# Mutating a nanobody against excinuclease ABC subunit A

The target is excinuclease ABC subunit A from *Neisseria*.

Target sequence: MGEGRKINNKGKNEAYMCSASAALNSKEAHEVLNPAIKVSYGSTGNQTLVSRQVANAVRKTPDETCQRAFLSAVKRFQSSAVKQNAKSVRLVSYFDKQTKGGSEYECHIGTWNSRVVLKGSLH

Starting nanobody, numbered sequentially along the chain: QVQLVESGGGVVQPGRSLRLSCAASGFTDDTLLVGWYRQAPGKQRELVASIPIIFSDTNYADSVKGRFTISRDNSKNTMYLQMNSLKPEDTAVYYCATLTDNEGSDGFFDHWGQGTQVTVSS

Here is the predicted structure of the unmutated complex.
């Protein structure tokens, strides 16, 4: 994951837009994601689920904590795919119920936790 | 809604151990993070320990690192805090808390137990 870019937001937490491809191609992704379930980022199908995930932010860089939260959400979708006998997932950013396609995900970092929200469909 | 009940508090001498339990009415697929907070008289509530659902990336307050261990048993809907080498400054009401999936939330814990008193004194 490349260093995310800070964005303006109304809350107390710092908000970042981060590269989904950097996270998905990372060493950590190789270690934790299920290779049997293909992950595509940028658009979804019609029937979608939402996953909100957090990660420890204390003593972590924005890159580290945001990647952990993002990969947690991806892993949650992969687990849902396994349960439904699906072979792939298609994901987009969905923070504050706002669908944002493209190559980035939104991450908010508070005192203790980072948070990522994704929307996805199973295929 | 998740309902949380803490147990295991009490009065102990310095250097001793206690194990707190938090029984939930049911962790759901919406549960993101579980943790323990404490509040001493006249002080603000502070995070003691937390554990995310997916990664085992626990978080501890500096004052309890090496002495306290958070764990969970998902099959029993129960979270634990093992507190070793207790000190008088650990005296506080301890609260079990969860963060559930919440629309537009900033990631603050949104379900709390009523607390259990821990007193460390000679």
């Amino acid at each position: 994951m490349g260093e995310g870019r800070k964005i303006n937001n109304k809350g107390k937490n710092e908000a970042y837009m981060c590269s989904a491809s950097a996270a998905l191609n990372s060493k950590e992704a190789h270690e934790v994601l299920n290779p049997a379930i293909k992950v595509s980022y940028g658009s979804t199908g019609n029937q979608t689920l939402v996953s909100r995930q957090v990660a420890n932010a204390v003593r972590k860089t924005p890159d580290e904590t945001c990647q952990r939260a993002f990969l947690s959400a991806v892993k949650r979708f992969q687990s849902s795919a396994v349960k439904q006998n699906a072979k792939s997932v298609r994901l987009v950013s969905y923070f504050d119920k706002q669908t944002k396609g493209g190559s980035e995900y939104e991450c908010h970092i508070g005192t203790w936790n980072s948070r990522v929200v994704l929307k996805g469909s199973l295929h | 809604q998740v309902q949380l009940v803490e147990s295991g508090g009490g009065v102990v001498q310095p250097g001793r151990s206690l194990r707190l339990s938090c029984a939930a009415s049911g962790f759901t697929d919406d549960t993101l993070l579980v943790g323990w907070y404490r509040q001493a008289p006249g002080k603000q509530r502070e995070l003691v320990a937390s554990i995310p659902i997916i990664f085992s990336d626990t978080n501890y307050a500096d004052s309890v690192k090496g002495r306290f261990t958070i764990s969970r048993d998902n099959s029993k809907n129960t979270m634990y805090l093992q507190m070793n080498s207790l000190k008088p400054e650990d005296t506080a009401v301890y609260y079990c808390a969860t963060l559930t999936d919440n629309e537009g939330s900033d990631g603050f814990f949104d379900h709390w137990g009523q607390g259990t008193q821990v007193t460390v004194s000679s």

All structures, and all judgments of whether a mutation strengthens, weakens or preserves binding, are computed rather than measured.

## Round 1: L33→A

In the binder's CDR1, L33 rests against target V54. The calculation favors alanine here, and the mutation is kept. A33 only grazes target V54 and W112, but elsewhere binder D29 gains a salt bridge to target R76, and new hydrogen bonds reach target N56 and W112. The smaller side chain may let the surrounding loops settle closer.

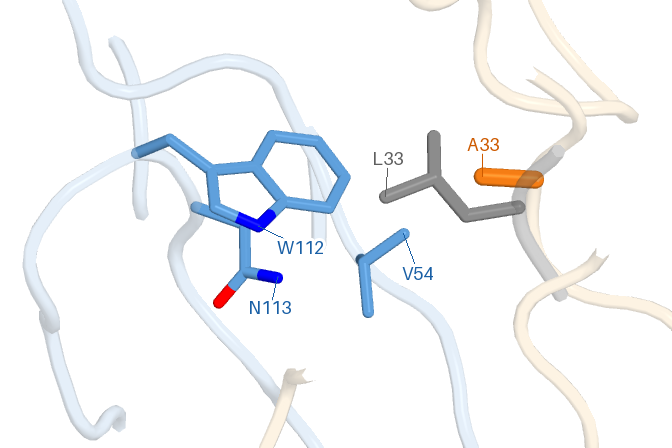
L33→A, with the old side chain in gray, the new one in orange, and target V54, W112 and N113 in blue. In every panel, a dashed line is a polar contact in that particular model; the discussion ignores those that don't recur across predictions.

## Round 2: L32→N + D57→Y

Binder L32 touches target R52 and V54, while D57 in CDR2 hydrogen-bonds to the backbone of target N56 and forms salt bridges with target K60 and R68. The pair is strongly disfavored and is dropped. No reliable binding geometry emerges. Losing either nonpolar packing or charge pairing could be responsible.

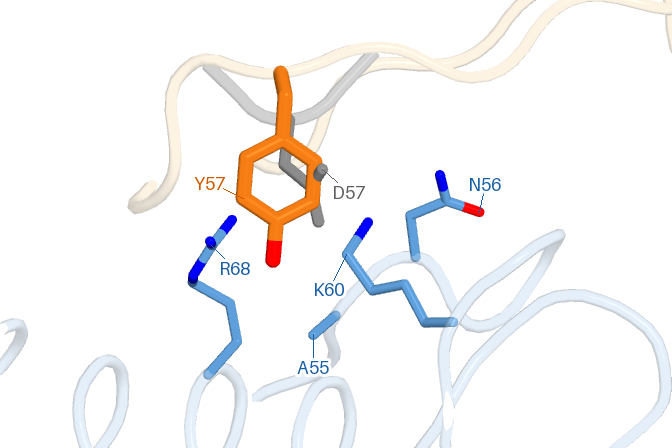
D57→Y, superimposed on the earlier pose, with target A55, N56, K60 and R68.

## Round 3: L32→I + D106→G

Binder L32 again starts against target R52 and V54, and D106 in CDR3 hydrogen-bonds to target N13. This combination is favored, and both mutations join the best design so far. I32 lies against target Q53 and V54, G106 skims target R52 and R115, and binder P52 gains contact with target A55. Branched isoleucine may fit this target strand better, although the round cannot apportion the credit.

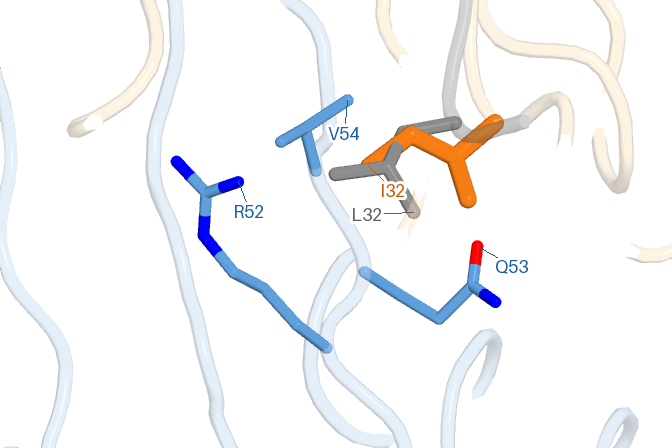
L32→I beside target R52, Q53 and V54.

## Round 4: F55→V + L99→I

The binder's F55, in CDR2, sits among the target's helical residues V32, R68, L71 and S72, while L99 in CDR3 meets target V54. The calculation disfavors the pair, so neither is kept. I99 still reaches V54, but V55 loses target L71. Valine is plausibly too short to replace the aromatic ring, though I99 may share the blame.

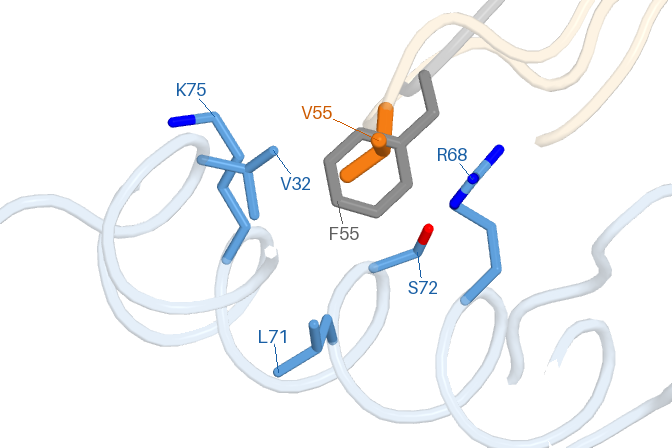
F55→V among target V32, R68, L71, S72 and K75.

## Round 5: I32→L + G104→E

Binder I32 contacts target Q53 and V54, whereas G104 in CDR3 has no lasting partner. Together the mutations are disfavored, and they are discarded. L32 trades target Q53 for R52, and E104 finds no stable contact. Altered strand packing is a possible cause, as is the loss of a flexible glycine.

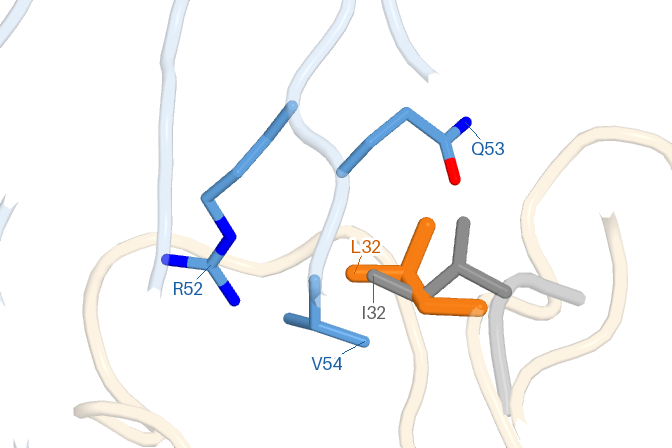
I32→L with target R52, Q53 and V54.

## Round 6: L99→K

Binder L99 makes a nonpolar contact with target V54. Lysine is heavily disfavored by the calculation, and leucine stays. The variant cannot be placed on the target with confidence. A positive charge probably sits poorly against a valine, especially with target R52 nearby.

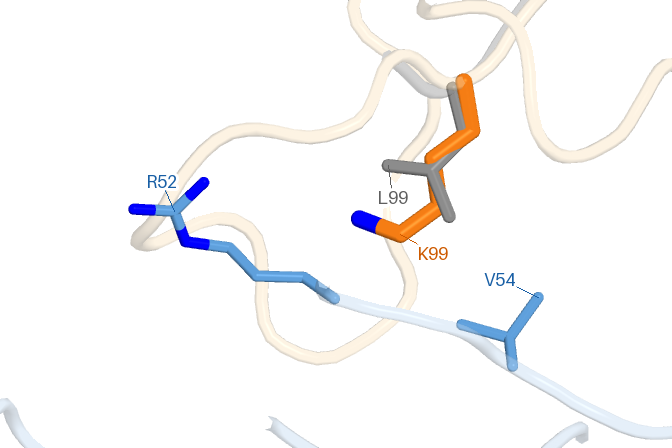
L99→K near target R52 and V54.

## Round 7: G106→Y

Binder G106 lightly brushes target R52 and R115. The calculation disfavors tyrosine, so glycine remains. Y106 makes a backbone hydrogen bond to R115, but packing is lost between binder I54 and target R76, and between binder D57 and target N56. Accommodating a large ring in CDR3 may disturb the seating of CDR2.

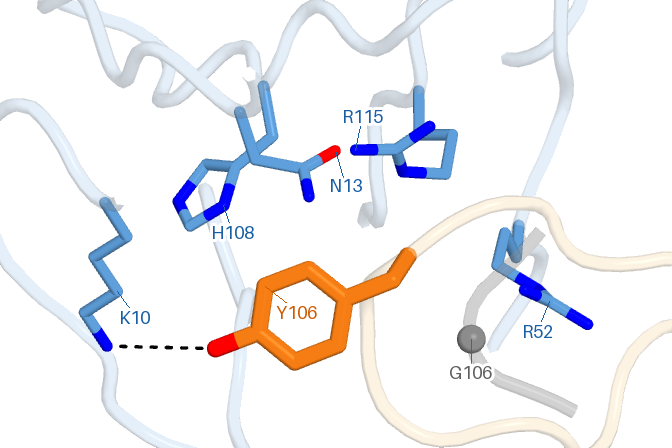
G106→Y with target K10, N13, R52, H108 and R115.

## Round 8: S56→G

S56, in the binder's CDR2, makes no persistent contact with the target. Glycine is favored and is carried forward. It has no partner either, but its neighbor F55 now reaches target K75. Farther away, binder E103 gives up packing against target K97 and hydrogen-bonds to the backbone of target D96. The benefit is presumably indirect, perhaps because glycine allows a loop shape that seats F55 better.

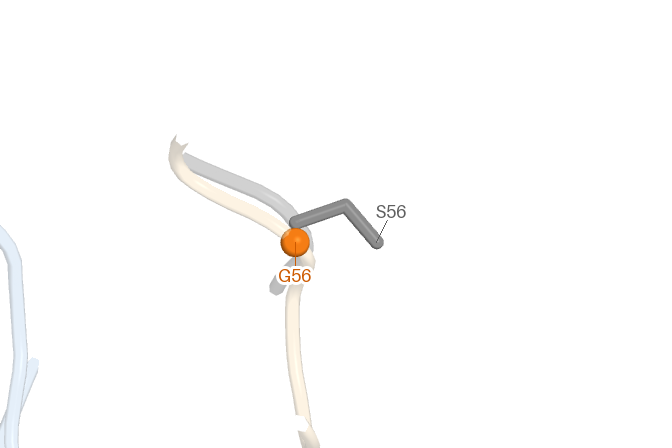
S56→G, with no target residue close enough to show.

## Round 9: E103→M

In CDR3, binder E103 leans on target R52 and V117 and bonds to the backbone of target D96, despite their like charges. Methionine is disfavored and is not adopted. The binder shifts, and M103 lands on target L49, R76, F77 and S80, with a backbone bond to target V50. Binder I32, S50 and I54 each lose some packing, suggesting that the new site does not repay the disruption.

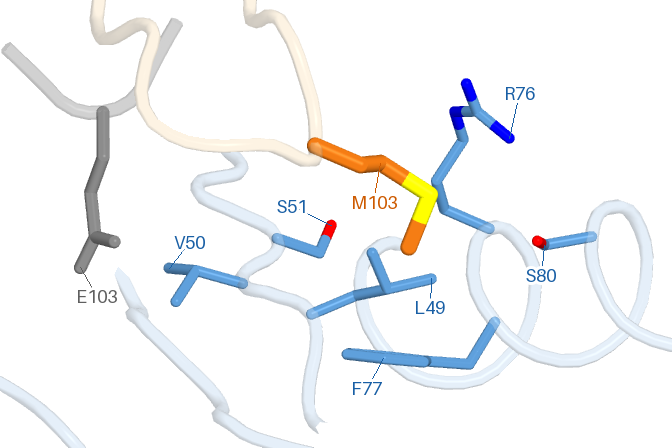
E103→M, with the earlier binder superimposed on the new pose, near target L49, V50, R76, F77 and S80.

## Round 10: V34→I

Binder V34, in CDR1, has no consistent target contact. The calculation is essentially indifferent to isoleucine, and the best design so far keeps valine. I34 does not engage the target either, as might be expected of a conservative change outside the contact surface.

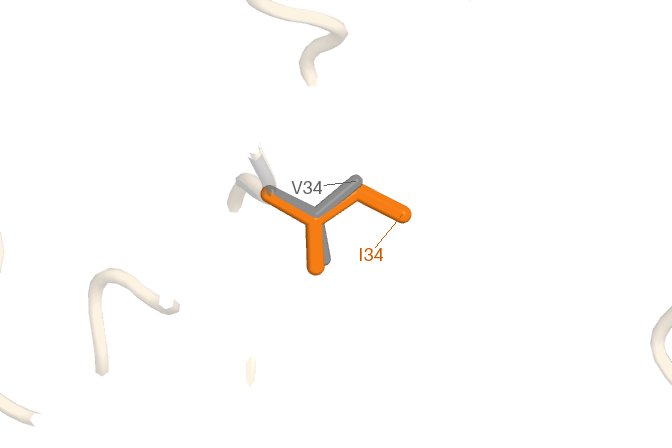
V34→I, with no target residue in drawing range.

## Round 11: G104→S

Binder G104 lacks a steady partner on the target. Serine is neither clearly favored nor disfavored, so glycine stays. S104 also forms no lasting contact, and the loop seems to tolerate a small polar side chain here.

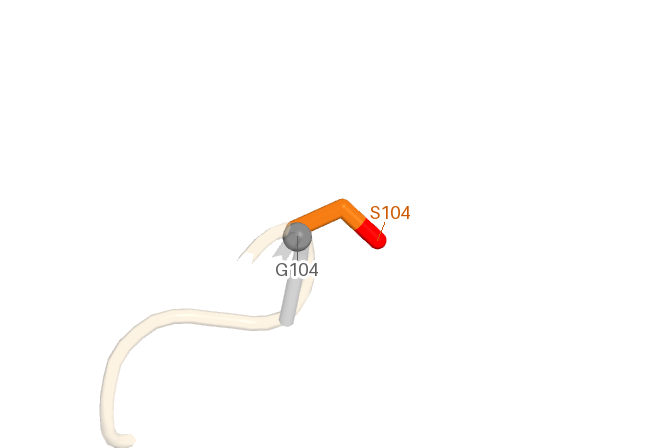
G104→S, with no target residue near enough to draw.

## Round 12: I32→L

Binder I32 now spans target R52, Q53 and V54. Made on its own, the return to leucine is disfavored, and isoleucine is retained. L32 holds R52 and V54 but loses Q53, and binder T100 loses its backbone hydrogen bond to target R52. Because the two side chains are isomers, the preference likely reflects shape, with branching near the backbone suiting the strand in this design.

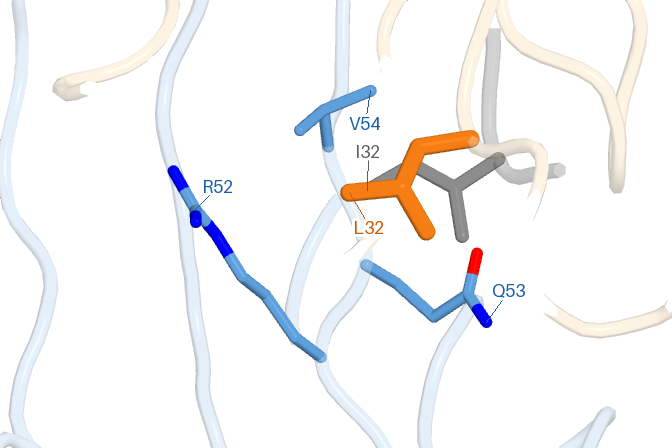
I32→L alongside target R52, Q53 and V54.

## Round 13: T31→I

T31, in the binder's CDR1, has no stable contact with the target. The calculation favors isoleucine, which enters the best design so far. I31 gains no partner itself, but adjacent D30 forms a salt bridge with target R76. The mutation may work by adjusting the loop so that this aspartate reaches the arginine.

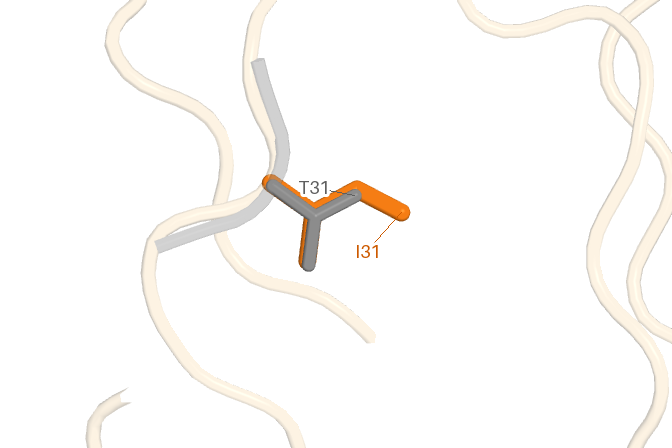
T31→I, with no target residue close enough to appear.

## Round 14: N59→M + F109→L

Binder N59 in CDR2 touches target V58, and F109 in CDR3 rests on target W112. This pair is disfavored and is set aside. M59 moves to target N56, L109 loses steady contact, and binder A33 and S50 also come away from W112. Poorer packing around that tryptophan is a likely cost, but neither mutation is tested alone.

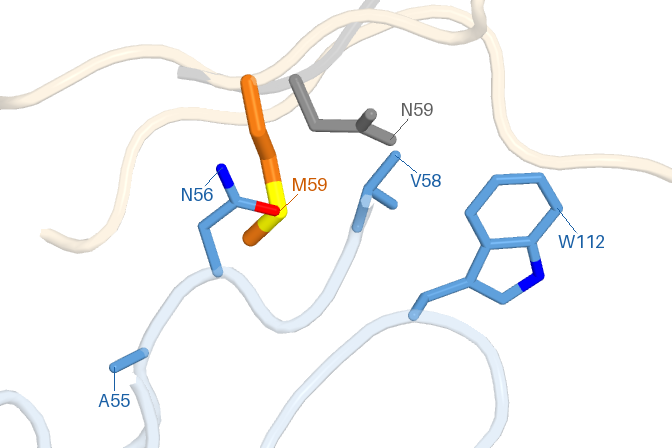
N59→M with target A55, N56, V58 and W112.

## Round 15: P52→D

In CDR2, binder P52 covers target V54 and A55. The calculation strongly disfavors aspartate, and proline stays. D52 hydrogen-bonds to the backbone of target N56, but the proline's packing disappears, and binder I54 loses target Q53 and R76. One hydrogen bond probably cannot offset placing a charge by a nonpolar patch and removing proline's restraint on the loop.

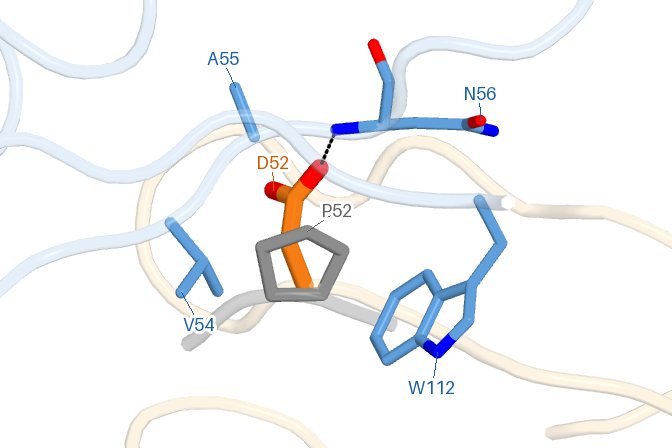
P52→D beside target V54, A55, N56 and W112.

## Round 16: G107→D

Binder G107, in CDR3, hydrogen-bonds through its backbone to target N113. Aspartate comes out about even in the calculation and is not taken up. D107 touches target G110 and T111, hydrogen-bonds to target T111 and W112, and forms a salt bridge with target R115. Meanwhile, binder T100 and E103 lose hydrogen bonds. Those losses, and the cost of stripping water from a carboxylate, may cancel the gains.

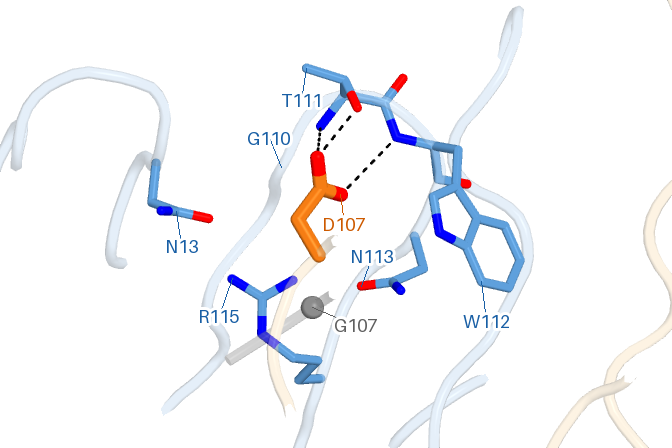
G107→D among target N13, G110, T111, W112, N113 and R115.

## The resulting design

The best design overall comes from round 13 and carries T31→I + L32→I + L33→A + S56→G + D106→G. The calculation favors it over the starting nanobody by a wide margin and predicts its interface with confidence.

Final sequence: QVQLVESGGGVVQPGRSLRLSCAASGFTDDIIAVGWYRQAPGKQRELVASIPIIFGDTNYADSVKGRFTISRDNSKNTMYLQMNSLKPEDTAVYYCATLTDNEGSGGFFDHWGQGTQVTVSS

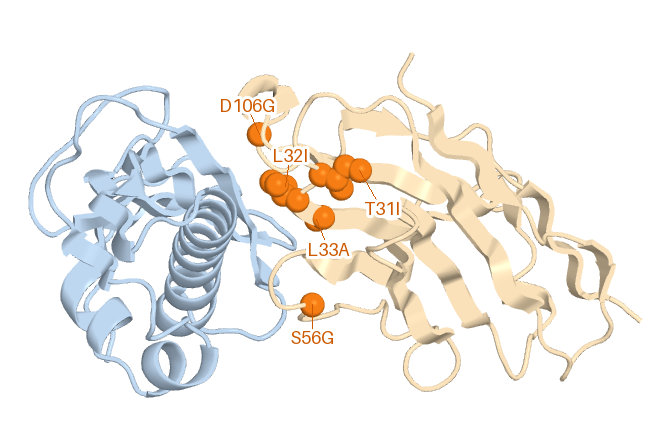
The final complex, with the target in pale blue, the binder in pale orange, and side chains that differ from the start as orange spheres.

## What this target wants from a binder

The predictions favor nonpolar packing in three areas. Binder I32, P52 and L99 cover the target strand around V54, with isoleucine preferred to leucine at position 32. Binder I54 and aromatic F55 lie against the target's helical surface around S72 and K75. Binder A33, L47, S50 and F109 surround target W112, with small alanine preferred to leucine at position 33.

Around these patches, binder D30 and D62 pair with target R76 and R59, binder D57 bonds to the backbone of target N56, and the CDR3 backbone bonds to target R52 and N113. The predictions also favor G56 and I31 in the binder, which seem to act through their neighbors, and glycine over bulky tyrosine at position 106.

The clearest changes to avoid are the charges tried beside target V54: aspartate at binder position 52 and lysine at 99. Replacing binder E103 with methionine is also disfavored. Replacing binder F55, D57 or F109 looks risky, although each was changed only in a pair. Extra contacts alone, like those of binder D107, need not improve predicted binding.